# Reading a minibinder's interface with a winged helix-turn-helix protein

The starting design is an 89-residue helical minibinder whose first three helices meet a winged helix-turn-helix domain-containing protein from Bacillales.

Target: MACMTDTGHLSESAKKLLKSIEKDNLTAQEISKKVGLPLFKVRSSLREMEELDLVVKDGDKFKMAPRAKEYFG

Starting binder: SDEAVEALIRLIAKRYGLSEEEARRDMIITYEINFRDPDPNDEEEMERLVALLRIILESFSEEERAQLFSEEEIRREALYMMYYFLNNA

Predicted complex (target, then binder):
Amino acid sequence: MACMTDTGHLSESAKKLLKSIEKDNLTAQEISKKVGLPLFKVRSSLREMEELDLVVKDGDKFKMAPRAKEYFG
Amino acid sequence: SDEAVEALIRLIAKRYGLSEEEARRDMIITYEINFRDPDPNDEEEMERLVALLRIILESFSEEERAQLFSEEEIRREALYMMYYFLNNA
């Protein structure tokens, strides 16, 4: 799943995933249930987003990185 | 069928860089968190079940999907996979 568009904006699926953890830190499993995506897809997206510094892993939970809000525009 | 399930697990493992055991576990968890006491007579639940399988398949080519089952079989296979993964926790 590609997190970024050709224009440097977040894809719609990436925005949905990031929105799910905007206010709460969630595990990959909790994100999977909340957004309705298979767990392996959620894990793959979170790995890519962590590499792009859009999410931060805290134990088993993921939270939105500060710079992720810059991409919502 | 069991053959289609095992083929799908191999495709997921290859596509997402997982062992087959990891792919199987993620499938089991995915079904457990989304379907608790399935009722195949509940059309809304059947639609959700088919939708999940379509989301799973969207990363694969038409050729890869044809190795698994035909489009005509999607409801039957979606139901089969749910019982398979829920029973193999």
């Amino acid at each position: 799943m590609a997190c970024m568009t050709d224009t440097g904006h977040l894809s719609e699926s990436a925005k949905k995933l990031l929105k799910s953890i905007e206010k709460d830190n969630l595990t990959a499993q909790e994100i999977s249930k909340k957004v309705g995506l298979p767990l392996f897809k959620v894990r793959s997206s979170l790995r890519e987003m962590e590499e792009l510094d859009l999410v931060v892993k805290d134990g088993d939970k993921f939270k939105m990185a500060p710079r992720a809000k810059e991409y919502f525009g | 069928s069991d053959e289609a399930v095992e083929a799908l697990i191999r495709l997921i493992a290859k596509r997402y860089g997982l062992s087959e055991e990891e792919a199987r576990r993620d499938m089991i968890i995915t079904y457990e968190i989304n379907f608790r006491d399935p009722d195949p007579n509940d059309e809304e639940e059947m639609e959700r079940l088919v939708a999940l399988l379509r989301i799973i398949l969207e990363s694969f080519s038409e050729e890869e999907r044809a190795q698994l089952f035909s489009e005509e079989e999607i409801r039957r296979e979606a139901l089969y996979m749910m019982y398979y993964f829920l029973n193999n926790a």

Binder Ile12, Tyr16, Asp26, Met27 and Ile56 surround target Phe40, while binder Thr30, Leu52, Ile55 and Ile56 cover target Pro38. Binder Asp26 and Glu58 form salt bridges with target Arg43 and Lys41, respectively.

All structures and binding changes here come from a computer model, not from measurement. Each candidate changes the best binder so far, the parent sequence, and is compared with it. Residues belong to the binder unless marked as the target's.

## Candidate 1

What happens with Tyr16 to Phe and Glu58 to Gln?

Prediction: Computed binding is essentially unchanged, so the parent stays. Phe16 keeps tyrosine's contacts with target Phe40, Lys41 and Ser44. Gln58 and Ile55 lose hold of target Lys41, suggesting that its salt bridge is dispensable.

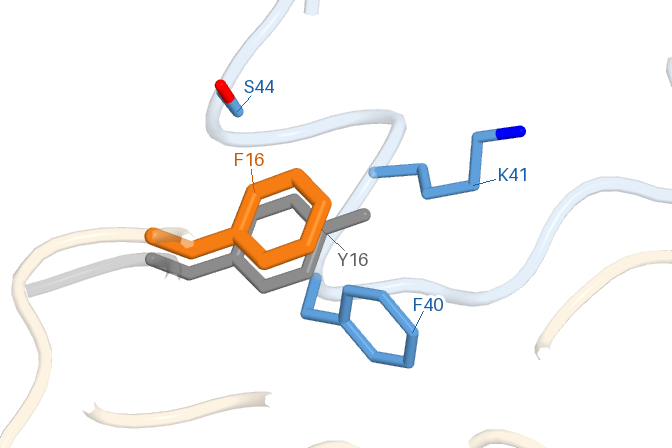
Tyr16 to Phe beside target Phe40, Lys41 and Ser44, with old side chains gray, new ones orange and target residues blue. Here and below, any dashes link polar atoms that lie close in one sampled model; the discussion ignores those that don't recur across predictions.

## Candidate 2

What about Leu52 to Lys and Ile56 to Val?

Prediction: The modelled interface deteriorates. Val56 keeps its partners, but Lys52 trades packing on target Pro38 for a hydrogen bond to the target's Gly36 backbone, perhaps a poor exchange beside a nonpolar ring.

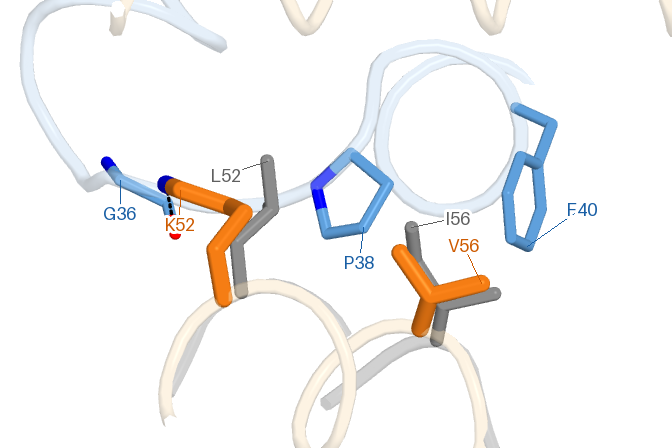
Leu52 to Lys and Ile56 to Val near target Gly36, Pro38 and Phe40.

## Candidate 3

How do Ile12 to Trp, Asp26 to Phe and Glu58 to Trp fare?

Prediction: Computed binding drops sharply, and no reliable pose emerges. The aromatics cannot form the original salt bridges and may crowd target Phe40.

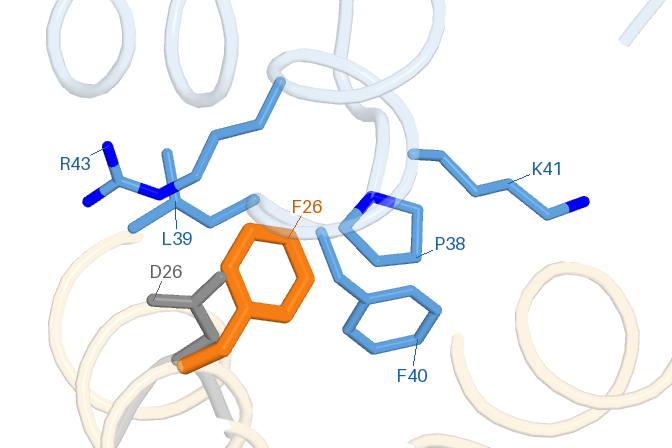
Asp26 to Phe, overlaid on the parent pose, near target Leu39, Phe40 and Arg43.

## Candidate 4

What follows from Tyr16 to Ser, Ile29 to Trp and Thr30 to Val?

Prediction: The combination is computed to be unfavorable. Ser16 only grazes target Phe40, and Trp29 shifts from target Gln29 and Leu39 to Ser32 and Lys33. Val30 lacks a hydroxyl, and the hydrogen bond to the target's Leu39 backbone disappears.

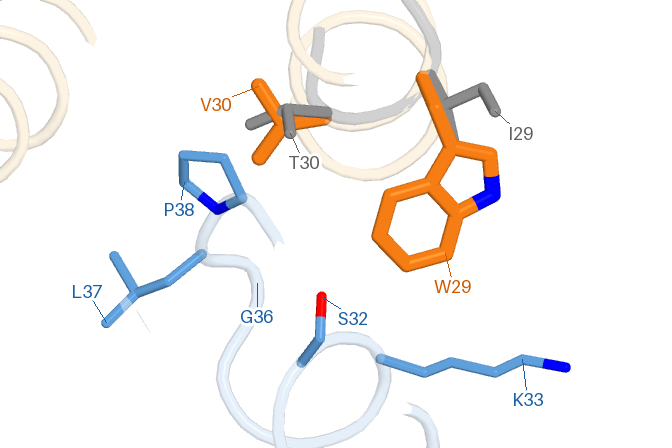
Ile29 to Trp and Thr30 to Val near target Ser32, Lys33 and Pro38, with the parent overlaid on the new pose.

## Candidate 5

Suppose we pair Asp26 to Met with Ile29 to Trp?

Prediction: This is predicted to weaken binding, with the pose uncertain. Methionine offers target Arg43 no countercharge, and tryptophan may fit poorly beside target Leu39.

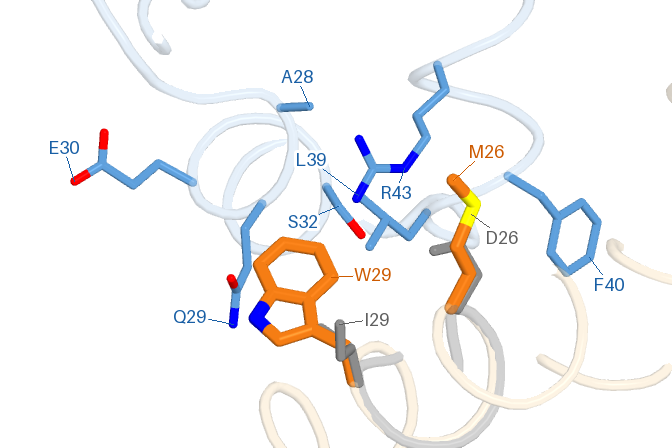
Asp26 to Met and Ile29 to Trp, overlaid on the parent pose, near target Gln29, Leu39 and Arg43.

## Candidate 6

What do Ile12 to Lys and Ile33 to Val do?

Prediction: Computed binding falls steeply, without a dependable pose. Lysine may bring an unwelcome charge to target Phe40, while valine offers target Ser32 and Lys33 less surface.

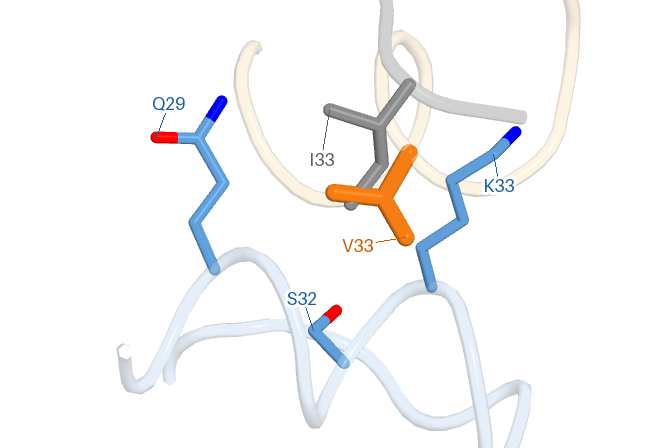
Ile33 to Val, overlaid on the parent pose, near target Gln29, Ser32 and Lys33.

## Candidate 7

And Pro40 to Glu, Ile56 to Leu and Ser59 to Gln?

Prediction: Computed binding goes down, for reasons the contacts do not reveal. Loop position 40 still has no steady partner, Leu56 retains target Pro38 and Phe40, and position 59 still only brushes target Lys41.

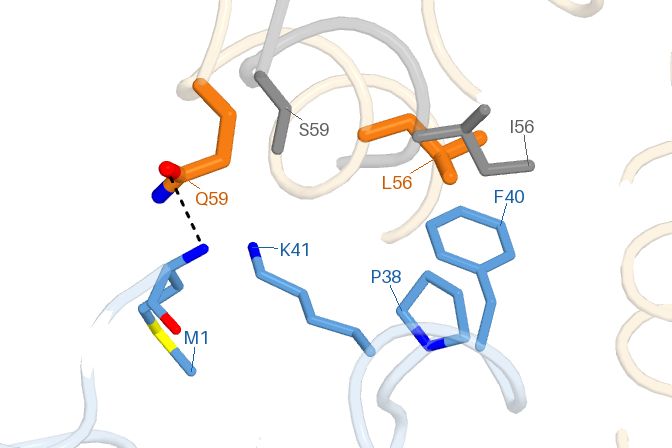
Ile56 to Leu and Ser59 to Gln near target Pro38, Phe40 and Lys41.

## Candidate 8

Where do Asp26 to Glu and Leu52 to Tyr lead?

Prediction: The pair is computed to be unfavorable. Tyr52 adds contacts along the target's Gly36–Pro38 loop. The longer Glu26 keeps the salt bridge but stops packing against target Leu39 and Phe40, so charge alone may not suffice.

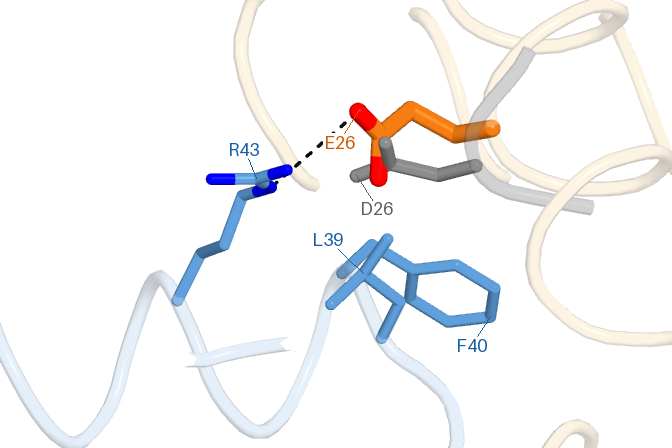
Asp26 to Glu near target Leu39, Phe40 and Arg43.

## Candidate 9

What about Asp26 to Gly with Leu52 to Phe?

Prediction: The modelled interface deteriorates badly, leaving no trustworthy pose. Glycine removes target Arg43's partner and can destabilize helices; phenylalanine may suit target Pro38 less well than leucine.

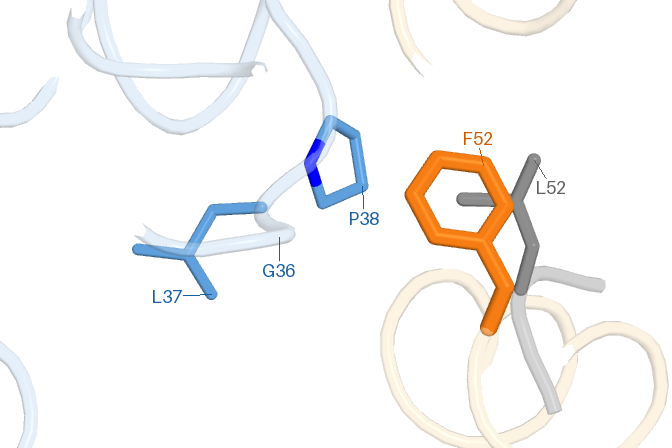
Leu52 to Phe near target Gly36, Leu37 and Pro38.

## Candidate 10

How do Tyr16 to Glu, Asp26 to Ala and Ile55 to Val compare?

Prediction: They are predicted to weaken binding greatly, and the pose is unresolved. All three trim side chains that contact the target's Leu37–Lys41 stretch, plausibly leaving it poorly covered.

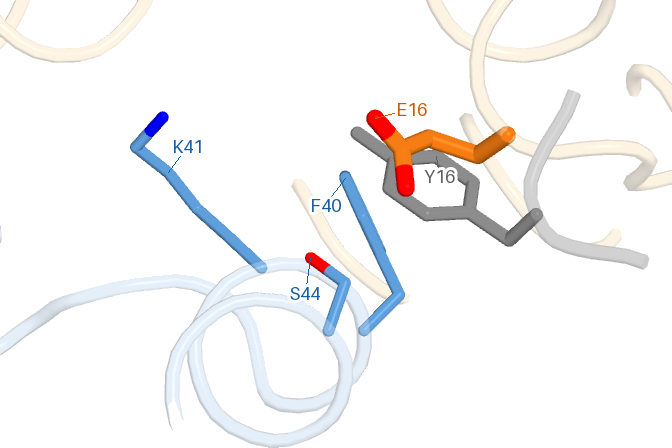
Tyr16 to Glu near target Phe40, Lys41 and Ser44.

## Candidate 11

What comes of Tyr16 to Phe, Asn34 to Gln and Ser59 to Gln?

Prediction: Computed binding goes up, and this becomes the parent sequence. Asn34 had no steady contact; the longer Gln34 hydrogen-bonds to target Ser32 and the backbones of target Ser32 and Leu37. Phe16 keeps its partners and Gln59 packs against target Lys41, while Ile33 and Ile55 lose backbone hydrogen bonds. Gln34 is a plausible contributor, though never tested alone.

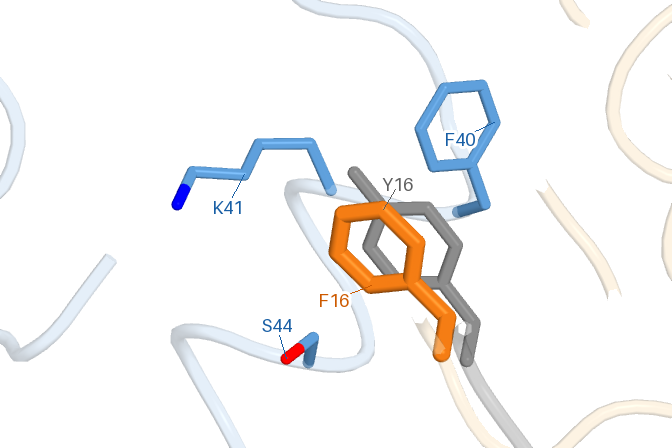
Tyr16 to Phe near target Phe40, Lys41 and Ser44.

## Candidate 12

What about Phe16 to Met, Leu18 to Thr, Asp26 to Ile and Gln34 to Arg?

Prediction: Computed binding plunges, and the model cannot settle on a pose. Target Phe40 loses an aromatic neighbor, target Arg43 loses its countercharge, and arginine may not reproduce glutamine's hydrogen bonds.

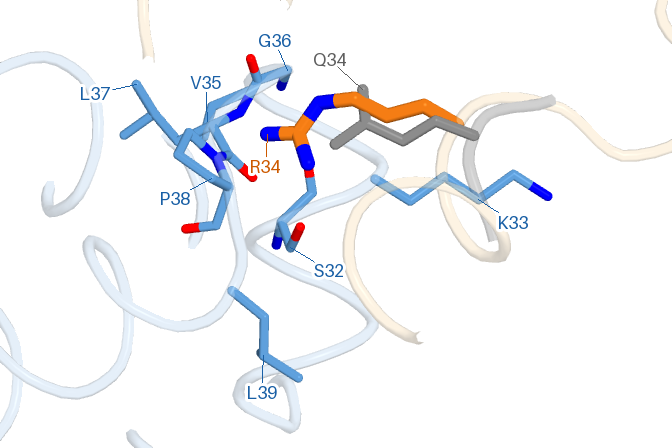
Gln34 to Arg, overlaid on the parent pose, near target Ser32, Gly36 and Leu37.

## Candidate 13

How do Asp26 to Glu, Ile29 to Leu, Leu52 to Ile and Ile56 to Ala fare?

Prediction: They are computed to be strongly unfavorable. Glu26 keeps the salt bridge but no longer packs on target Phe40, and Leu29 loses target Gln29. Ile52 only skims target Pro38 and Ala56 leaves it. Regained contacts with target Lys41 apparently cannot offset the thinner packing.

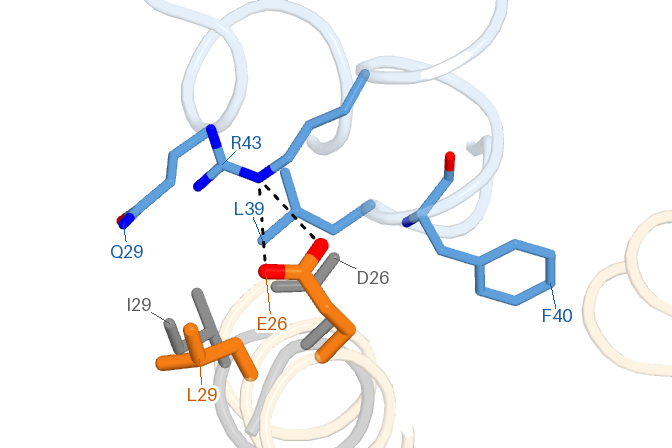
Asp26 to Glu and Ile29 to Leu near target Gln29, Leu39, Phe40 and Arg43.

## Candidate 14

What do Arg15 to Lys and Pro38 to Phe do?

Prediction: The modelled interface improves, and both are carried forward. Neither position, in helix 1 and a loop respectively, steadily touches the target before or after. Gln34 gains packing against target Lys33, so the effect may be indirect.

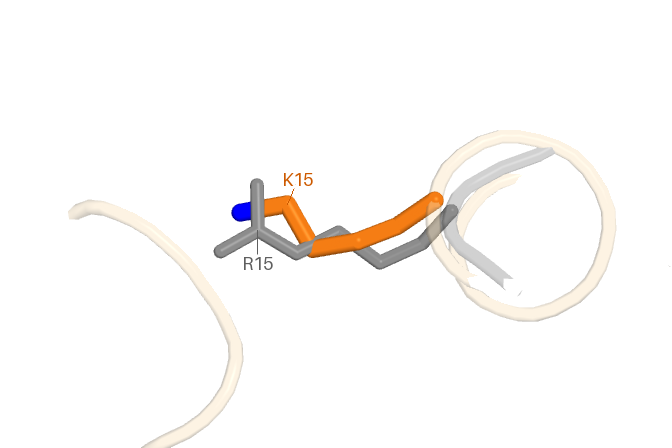
Arg15 to Lys, with no target residue close enough to draw.

## Candidate 15

And Ile29 to Thr with Leu68 to Asp?

Prediction: Computed binding holds about level, and the parent stays. Threonine, branched like isoleucine, preserves contact with target Gln29 and Leu39. Position 68, in helix 4, remains outside the interface.

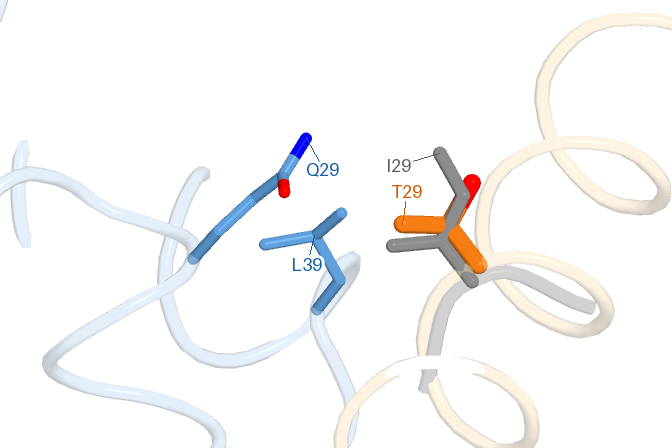
Ile29 to Thr near target Gln29 and Leu39.

## Candidate 16

What follows from Ala7 to Lys, Glu32 to Met, Glu77 to Arg and Asn87 to Arg?

Prediction: These are predicted to strengthen binding, and all enter the parent sequence. They make the binder less negative, but none of these helical positions has a steady target contact, so the gain is unexplained.

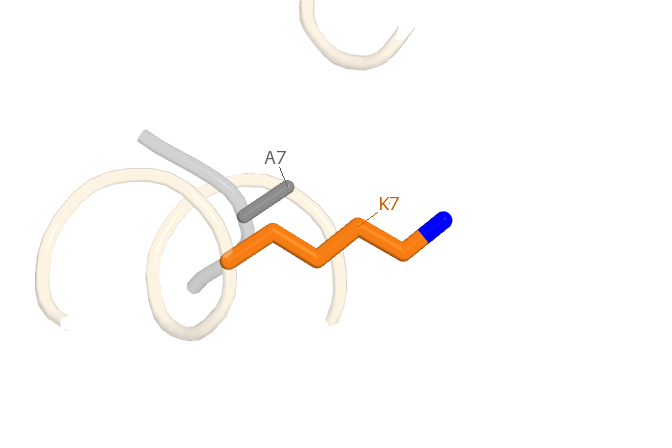
Ala7 to Lys, with no target residue near enough to show.

## Candidate 17

Suppose we combine Phe16 to Leu, Leu18 to Asp, Asp26 to Met and Gln34 to His?

Prediction: The modelled interface deteriorates severely. His34 preserves glutamine's contacts, so the cause probably lies elsewhere. Leu16 loses target Met1 and Ser44, Asp18 loses a light touch on target Phe40, and Met26 loses target Leu39 and Arg43.

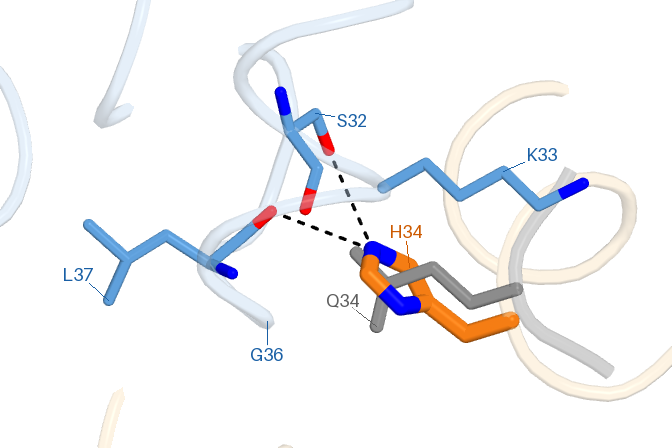
Gln34 to His near target Ser32, Lys33, Gly36 and Leu37.

## Candidate 18

What about Ile12 to Thr, Asp26 to Val, Gln34 to Asn and Gln59 to Phe?

Prediction: Computed binding goes far down, with no credible pose. Three changes disturb neighbors of target Phe40, and asparagine may be too short for glutamine's hydrogen bonds.

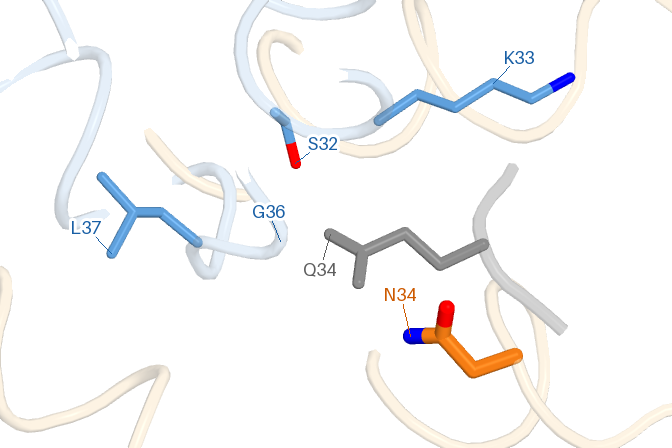
Gln34 to Asn, overlaid on the parent pose, near target Ser32, Gly36 and Leu37.

## Candidate 19

How do Ile12 to Val, Phe16 to Tyr, Leu18 to Gly and Leu52 to Ile compare?

Prediction: They are predicted to weaken binding markedly. Val12 and Tyr16 still meet target Phe40, and Ile52 meets target Leu37 and Pro38. Tyr16 loses target Met1 and Gly18 loses its slight contact with target Phe40, which hardly explains so large a drop.

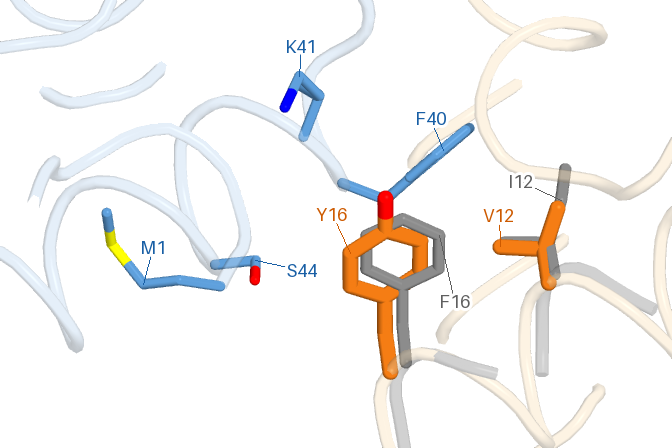
Ile12 to Val and Phe16 to Tyr near target Met1, Phe40 and Ser44.

## What the target wants

The best design is candidate 16, which also carries the changes from candidates 11 and 14. Its modelled interface is confident, and its predicted binding is far better than the starting design's.

Final binder: SDEAVEKLIRLIAKKFGLSEEEARRDMIITYMIQFRDFDPNDEEEMERLVALLRIILEQFSEEERAQLFSEEEIRRRALYMMYYFLRNA

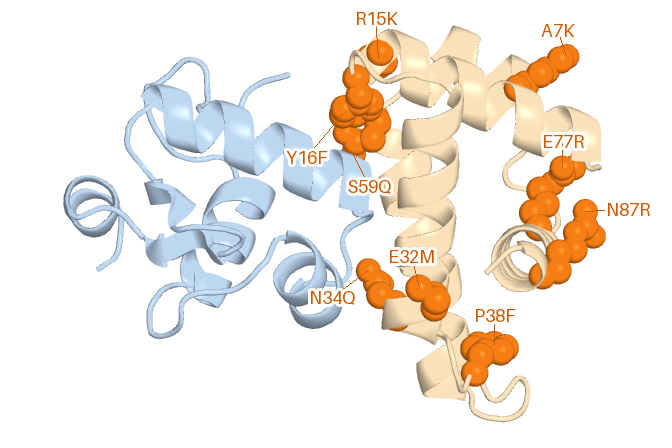
The final complex, with the target pale blue, the binder pale orange and side chains that differ from the start as orange spheres.

The predictions favor a nonpolar pocket for target Phe40, built from Ile12, Met27, Ile56 and an aromatic ring at position 16. They favor Leu52, Ile55 and Ile56 over target Pro38, and a short acid, Asp26, that both packs against target Leu39 and Phe40 and pairs with target Arg43.

Around this core, they favor Thr30 and Gln34 hydrogen-bonding to the target's backbone, and Gln59 resting against target Phe40 and Lys41. Position 29 appears to accept isoleucine or threonine, and Glu58's salt bridge seems optional.

They argue against replacing Ile12, Asp26, Leu52 or Ile56, removing the ring at 16, or placing tryptophan at 29. Every candidate doing so has weaker computed binding, although changes always come in groups, so no single one can take the blame.